Side-chain replacements in a nanobody designed against a MazG domain

The target was an Actinomycetes protein containing the putative catalytic core domain of the NTP pyrophosphohydrolase MazG: MTSDAARDLVAISAWLDAHNGTRDPEAITWARIAKVSEEHGEAVAAFIGATGQNPRKGVTHTLDDVVDELLDVAVTALGAVEHLRGNRGEALDLLAAKIARVADRTRHAPAVSPTAHPTAPTP

The starting binder was a 115-residue nanobody: QVQLQESGGGLVQPGGSLRLSCAASGSTSSIQSMGWYRQPPGKQREWVATIVDSGITIYADSVKGRFAISRDNAKNTVYLQMNDLKPEDTAVYYCNARLRLSSSWGQGTQVTVSS

The two are predicted to dock like this:
């Protein structure tokens, strides 16, 4: 991931924090987290449109639209990580470390056992 | 427990320049960003410019190209260079420091742009 993307994420997050800078700081944090849910709703709407699940409207979106909305979710979530980490440009490195941990777990996933209770993946 | 002190305000004619300063003291290592806000007469406080710890700067559209925010880490001081001032820039200017779940404000400094 490039340094330009990390710089852009910081700028986006800092811009949002600045525009809300007269609001209660905890309320800003709640709103940043909640925005992820709003963006996810747009991804769901795009998939409904791509599959024509509303028979009155038919197909109104493409799978490329769904990909674009999912990328909006990712940018919003990474912006919230920047907010929580003080806008220091850490979000993409944290994402890369998280991806590496997830990939390692899938390579070492335990075999299915009738008596075992698998542990939740570490985030 | 960050204290902020603004200085540098005053009366200036349109087209003129001023430089505001904001000195931070106390627990300054906990500051994540510093910025400037302004409250025009009879209006709500509005954002002007921000500098984050990494040095990235961002500006409100109304001041882009005319104002420049900068920082002197050795002095824990943030500056706002204001050029090509206009009557609509008249306001009380407040320094702000953002911490993790709180913020600190200065007392404000008056900038008046009048012919």
């Amino acid at each position: 991931m490039t340094s330009d993307a990390a710089r852009d994420l910081v700028a986006i997050s800092a811009w949002l924090d600045a525009h809300n800078g007269t609001r209660d700081p905890e309320a800003i944090t709640w709103a940043r987290i909640a925005k992820v849910s709003e963006e996810h709703g747009e991804a769901v709407a795009a998939f409904i449109g791509a599959t024509g699940q509303n028979p009155r409207k038919g197909v109104t979106h493409t799978l490329d639209d769904v990909v674009d909305e999912l990328l909006d979710v990712a940018v919003t979530a990474l912006g919230a990580v920047e907010h929580l980490r003080g806008n220091r440009g850490e979000a993409l490195d944290l994402l890369a470390a998280k991806i590496a941990r997830v990939a390692d777990r899938t390579r070492h996933a335990p075999a299915v056992s009738p008596t075992a209770h698998p542990t939740a993946p570490t985030p | 427990q960050v204290q902020l002190q603004e200085s540098g305000g005053g009366l200036v004619q349109p087209g003129g320049s001023l430089r505001l300063s904001c000195a931070a003291s106390g627990s300054t290592s906990s500051i994540q960003s510093m910025g400037w806000y302004r409250q025009p007469p009879g209006k709500q406080r509005e954002w002007v410019a921000t500098i984050v710890d990494s040095g990235i700067t961002i500006y409100a559209d109304s001041v882009k190209g005319r104002f420049a925010i900068s920082r002197d880490n050795a002095k824990n001081t943030v500056y706002l260079q204001m050029n090509d001032l206009k009557p609509e820039d008249t306001a009380v200017y407040y320094c702000n420091a953002r911490l993790r779940l709180s913020s600190s404000w200065g007392q404000g400094t008056q900038v008046t742009v009048s012919s």

The site was a mostly helical surface with two adjoining loops. Binder Ile56 and Ile58 in CDR2 and Trp47 in the framework lay along the target helix from Arg7 to His19, while framework Tyr37, Arg45 and Trp105 gathered around target Thr22. In CDR3, Arg98 met target Asp17 and Leu101 met target Glu26, and Gln32 in CDR1 reached target Gly86. Numbering is sequential along each chain and follows no antibody scheme. All structures and binding effects were computed, and none of the nanobodies was made or assayed.

Trial 1 introduced I58P and R98Y, and predicted affinity decreased. Binder Ile58 had rested against target Ala14 and Trp15, and Arg98 against target Asp17. The variant could not be placed reliably, so its contacts were unknown. Proline may have disturbed the backbone, or tyrosine may have fitted poorly. The starting sequence remained the working design.

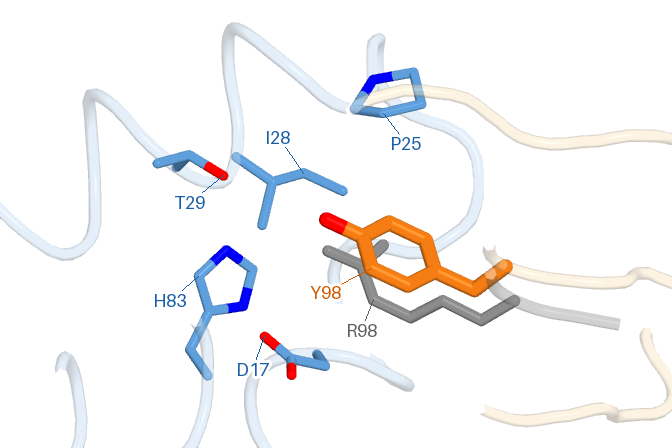
The R98Y replacement, with the old side chain in gray, the new one in orange, and target Asp17, Pro25, Ile28, Thr29 and His83 in blue. Each close-up shows one of several predicted models, with close polar atoms joined by dashes; only those that persist from model to model count as bonds in the text.

In trial 2, Q32N, S33N and L99M improved predicted binding, and all three entered the working design. Binder Asn32 kept the contact with target Gly86. Whereas Ser33 had lacked a steady partner, Asn33 hydrogen-bonded to target Asn87, and binder Arg100 gained a hydrogen bond to the backbone of target Leu84. Position 99 made no lasting contact before or after. Better polar pairing around this target loop was a plausible cause, although no replacement was tested alone.

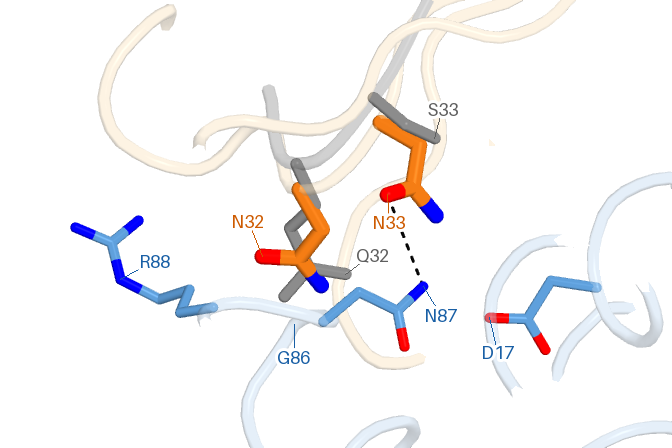
Q32N and S33N beside target Asp17, Gly86, Asn87 and Arg88.

Trial 3 combined V52I and Y59E, which were predicted to destabilize the complex greatly and were discarded. Binder Val52 had lightly touched target Val10, Ala14 and Asn87, whereas Ile52 settled against Asn87. Binder Asn33 lost its bond to that same residue, and Ile56 and Arg98 lost contact with target Arg7 and Asp17, respectively. The extra methyl group may have crowded the interface. Position 59 had no steady contact in either form, but its new charge could have acted indirectly.

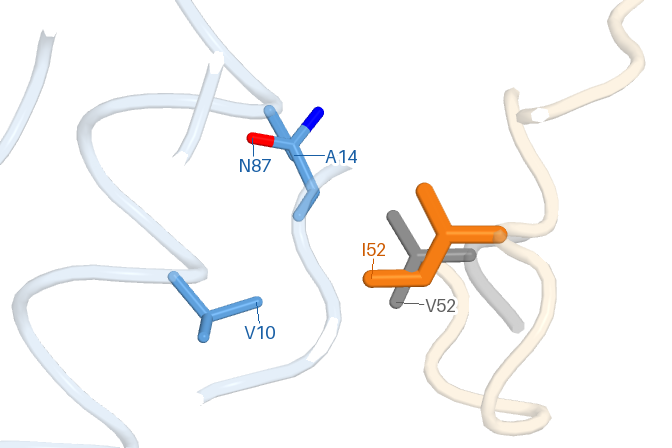
V52I with target Val10, Ala14 and Asn87.

Trial 4 tested N32Y, N33H and R98L, leaving predicted binding essentially unchanged. Binder Tyr32 retained contact with target Gly86 and added a hydrogen bond to the Leu84 backbone. Binder His33 lost the bond to target Asn87, while Leu98 lay against target Asp17 as arginine had. The gain and loss may have offset each other. None of the replacements was kept.

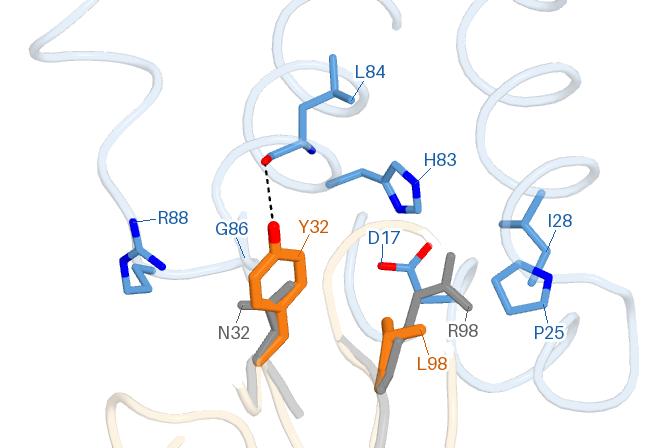
N32Y and R98L near target Asp17, Pro25, Leu84 and Gly86.

With D53E and S54K in trial 5, predicted affinity stayed about level, and the working design stood. Binder Asp53 had only grazed target Arg88, but the longer Glu53 lay against it and formed a salt bridge. Position 54 exchanged a faint contact with target Val10 for one with Arg88. The cost of removing water from the charges, or repulsion between Lys54 and the target arginine, may have cancelled any benefit.

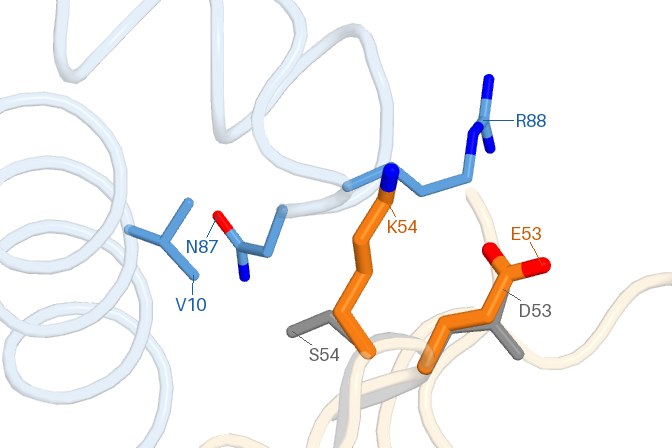
D53E and S54K with target Val10, Asn87 and Arg88.

Trial 6 made the replacements L101E and S102Y, and predicted binding was reduced. In the working design, Leu101 rested on target Thr29; Glu101 merely brushed target Pro25, as position 102 did before and after. Binder Tyr37 also lost contact with target Thr22. Exchanging a nonpolar side chain for an acid near target Glu26 may have been unfavorable. Both replacements were dropped.

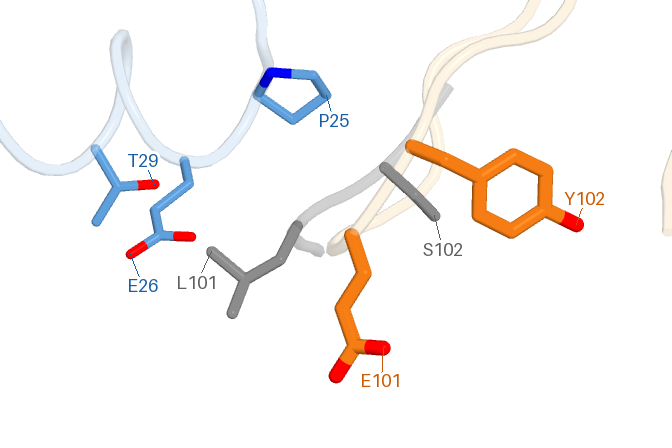
L101E and S102Y beside target Pro25, Glu26 and Thr29.

The pair in trial 7, N33P and R98K, decreased predicted affinity and was not retained. Binder Pro33 lacked the amide that had bonded to target Asn87, and Lys98 moved from target Asp17 to hydrogen-bond with the Gly21 backbone. Binder Asn32 traded its close fit on target Gly86 for a backbone hydrogen bond, while Ile56 lost target Arg7 and Arg100 lost its bond to target Leu84. The new bonds apparently did not compensate for these losses.

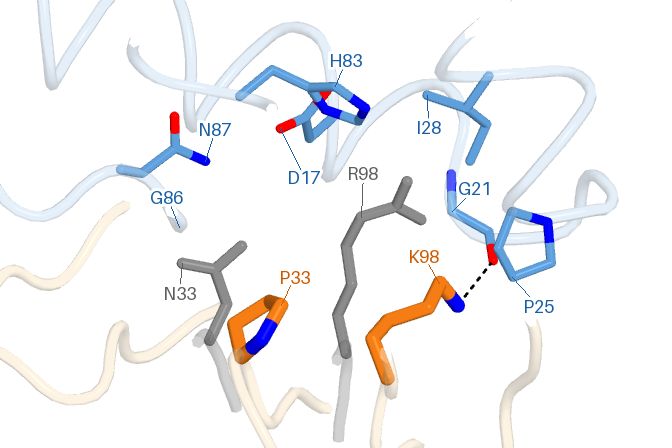
R98K and N33P near target Asp17, Gly21, Gly86 and Asn87.

Trial 8, comprising I58V and M99L, had no appreciable effect on predicted binding. Binder Ile58 had contacted target Ala14 and Trp15, whereas the smaller Val58 contacted Ala11 and Ala14. Position 99 still had no steady partner. This alanine-rich helix face seemed to accept either branched aliphatic residue, and the working design was left as it was.

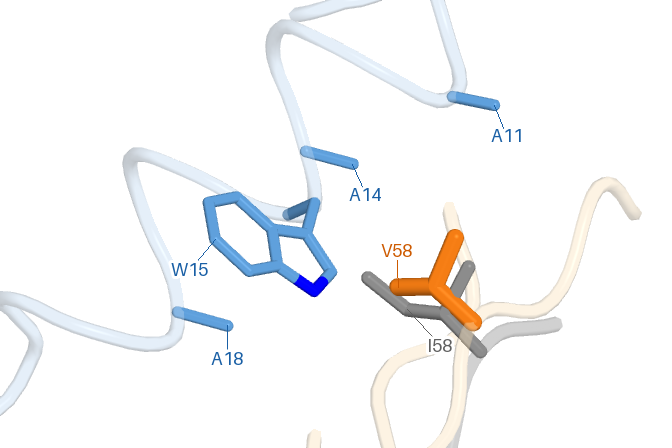
I58V against target Ala11, Ala14, Trp15 and Ala18.

In trial 9, R98H and L101S were predicted to destabilize the complex. Binder His98 gave up the contact with target Asp17 and only skimmed Ile28. Binder Ser101 lost the hold on target Thr29 and scarcely reached Pro25, and framework Arg45 parted from target Thr22. The shorter side chains probably left this surface less well covered, and neither was carried forward.

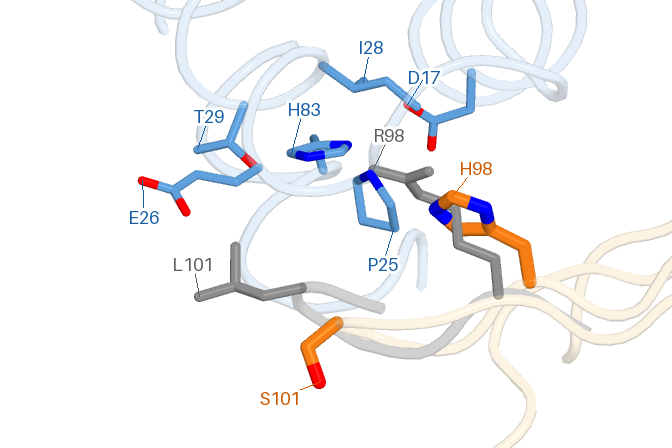
R98H and L101S with target Asp17, Pro25, Ile28 and Thr29.

Trial 10 paired D53N with I58V; predicted affinity increased, and the variant became the working design. Binder Val58 again shifted from target Trp15 toward Ala11 while keeping Ala14. Asn53 made only glancing contacts with target Gly86 to Arg88, where aspartate had grazed Arg88. Elsewhere, binder Asn33 gained a hydrogen bond to target Asp17, Ile56 reached target Ala11, and Arg98 left target Asp17 to bond with the Pro25 backbone. Since I58V had been neutral alongside M99L, the gain may have depended on D53N or on the combination.

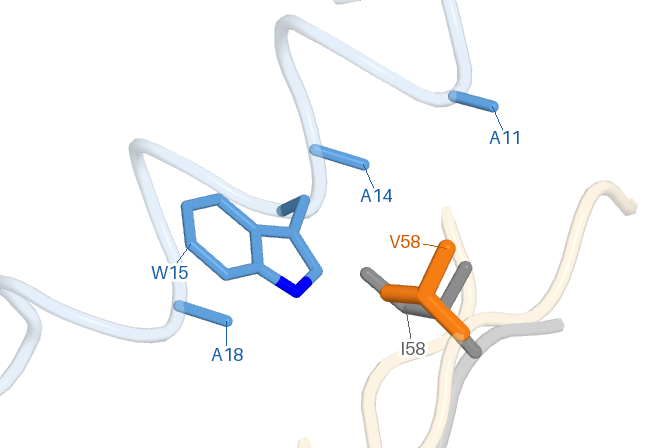
I58V and the neighboring target residues Ala11, Ala14, Trp15 and Ala18.

After N32Q and R98M in trial 11, predicted binding was about unchanged, and neither was adopted. Both amides at position 32 contacted target Gly86. Binder Arg98 had hydrogen-bonded to target Thr29, His83 and the Pro25 backbone, whereas Met98 lay against Asp17 and Ile28. This suggested that nonpolar contact could substitute for the arginine's hydrogen bonds.

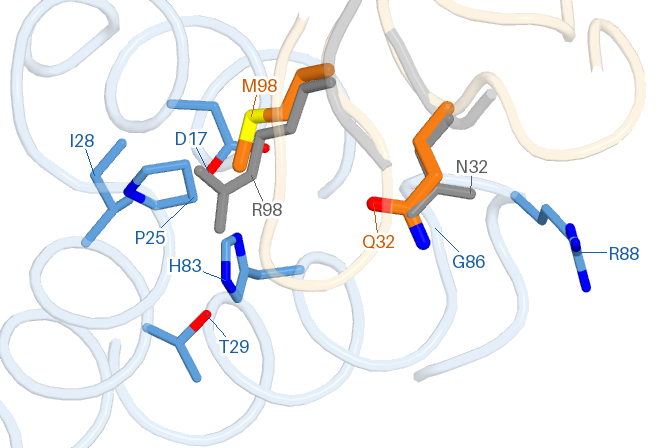
R98M and N32Q near target Asp17, Pro25, Ile28, Thr29, His83 and Gly86.

Trial 12 introduced T57A and R98L, which were predicted to stabilize the complex and joined the working design. Binder Leu98 gave up the arginine's hydrogen bonds and fitted against target Asp17 and Pro25. Position 57 had no steady contact in either form, but binder Val52 gained firmer contact with target Val10. Leucine may have covered the proline ring without the cost of burying a charge. However, R98L had also been part of the neutral trial 4, so its own contribution remained uncertain.

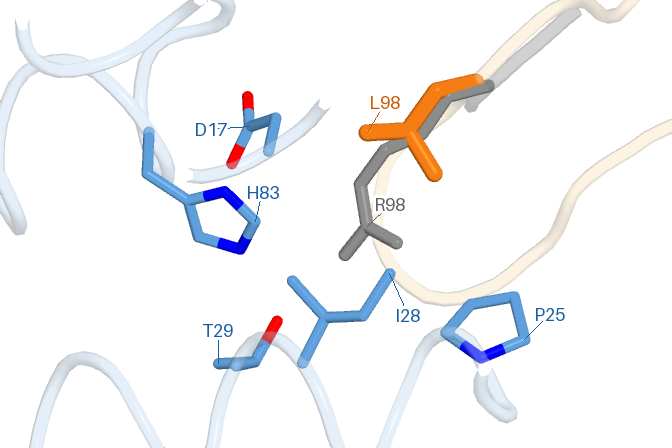
R98L among target Asp17, Pro25, Ile28, Thr29 and His83.

I31Y and V52S, tested in trial 13, reduced predicted binding and were set aside. Binder Val52 had sat against target Val10 and Asn87, which Ser52 hardly reached. Position 31 stayed at the margin near target Arg88. Binder Asn32, Asn33 and Asn53 gained contacts with target His83, Ala14 and Arg88, respectively, but Tyr37 lost target Thr22. Loss of the valine's nonpolar bulk may have outweighed those gains.

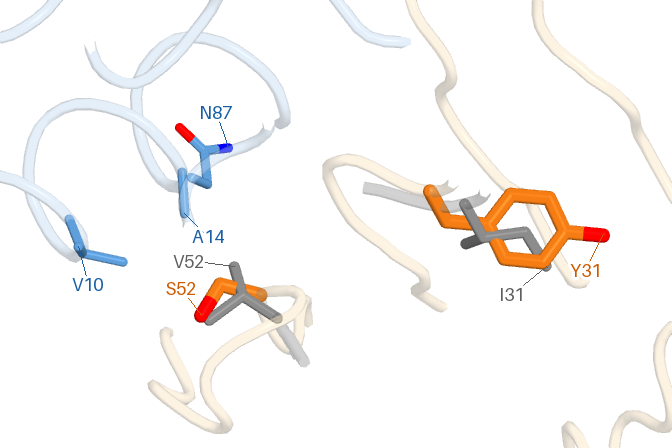
V52S and I31Y with target Val10, Ala14 and Asn87.

Trial 14 combined N53A and L98I, and predicted affinity decreased. Position 53 only grazed target Arg88 in either form. Binder Leu98 had fitted against target Asp17 and Pro25, but Ile98 retained just a faint contact with Asp17, and binder Arg45 lost target Thr22. Isoleucine branches closer to the backbone than leucine, which may have limited its reach. The working design was retained.

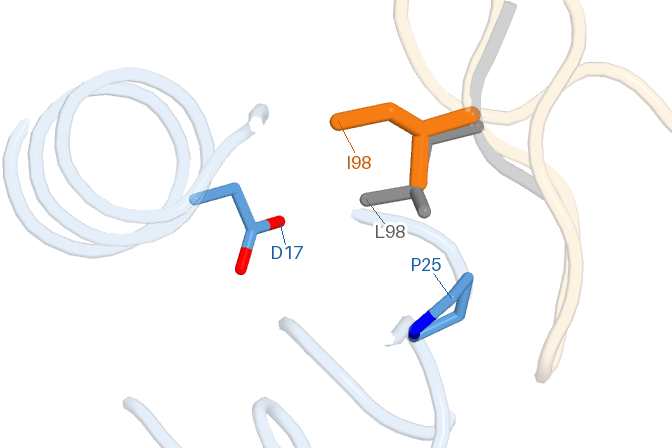
L98I beside target Asp17 and Pro25.

In trial 15, S29G and I56Y caused a large decrease in predicted affinity and were rejected. Binder Ile56 had spanned target Arg7, Val10 and Ala11, whereas Tyr56 kept only Ala11. Binder Val52 shifted from target Val10 to Ala14, and Val58 lost target Ala11. New hydrogen bonds, from the binder's Gly29 backbone to target Arg88 and from Asn53 to the target's Gly86 backbone, did not compensate, nor did contact between binder Thr50 and target Ala18. The aromatic ring probably disrupted the fit of CDR2 along the helix.

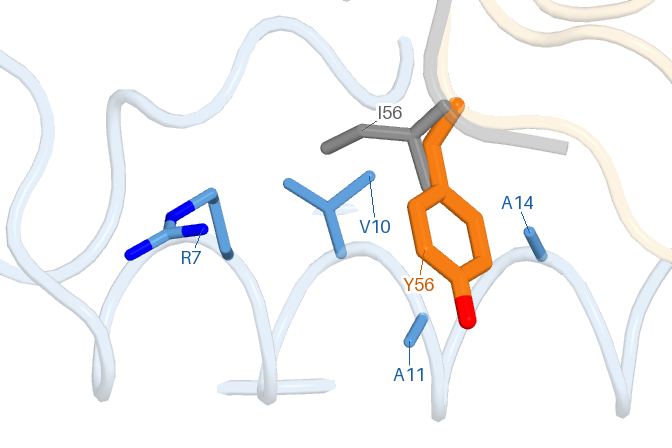
I56Y with target Arg7, Val10, Ala11 and Ala14.

Trial 16 paired L98I with S102T; predicted binding was reduced, and neither was kept. Position 102 remained in slight contact with target Pro25. As in trial 14, binder Ile98 lost the leucine's fit against target Asp17 and Pro25, and Arg45 separated from target Thr22. The same pattern with a different accompanying replacement pointed to L98I as the likely cause.

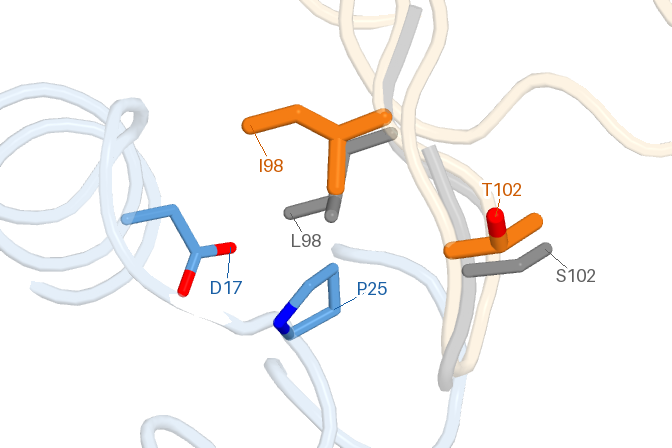
L98I and S102T near target Asp17 and Pro25.

The best design overall came from trial 12 and carried Q32N, S33N, D53N, T57A, I58V, R98L and L99M. Its predicted binding was greatly improved over the start, and its interface was modelled with confidence. Its sequence was: QVQLQESGGGLVQPGGSLRLSCAASGSTSSINNMGWYRQPPGKQREWVATIVNSGIAVYADSVKGRFAISRDNAKNTVYLQMNDLKPEDTAVYYCNALMRLSSSWGQGTQVTVSS

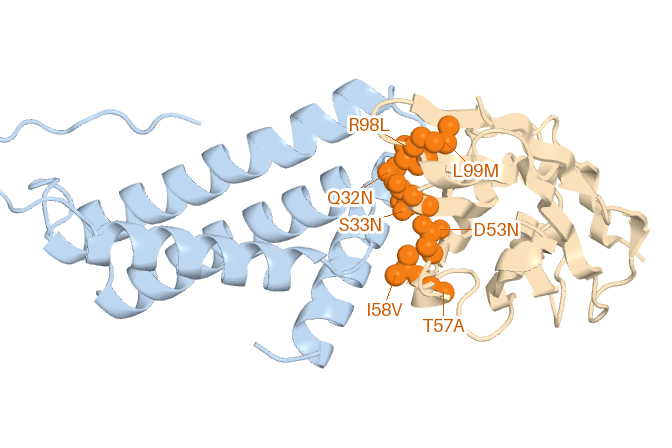
The final complex, with the target in pale blue, the binder in pale orange and side chains differing from the start as orange spheres.

Taken together, the predictions favored compact aliphatic residues along the target helix from Arg7 to Ala14: valine at binder position 52, isoleucine at 56, and valine or isoleucine at 58. In CDR3 they favored Leu98 against target Asp17 and Pro25, with arginine and methionine tolerated there, and Leu101 against target Glu26 and Thr29. Polar side chains suited the region around target Gly86, where binder Asn32 made contact, Asn33 bridged target Asp17 and Asn87, and Arg100 bonded to the target's Leu84 backbone. Framework Tyr37, Arg45, Trp47 and Trp105 covered the target from Trp15 to Thr22 but were never varied.

Although replacements were always tested in groups, the predictions disfavored variants with a larger or a small polar residue at binder position 52, tyrosine at 56, proline at 33 or 58, glutamate or serine at 101, or isoleucine, histidine, lysine or tyrosine at 98. An added salt bridge or hydrogen bond did not reliably improve predicted binding, particularly when the existing nonpolar fit was lost.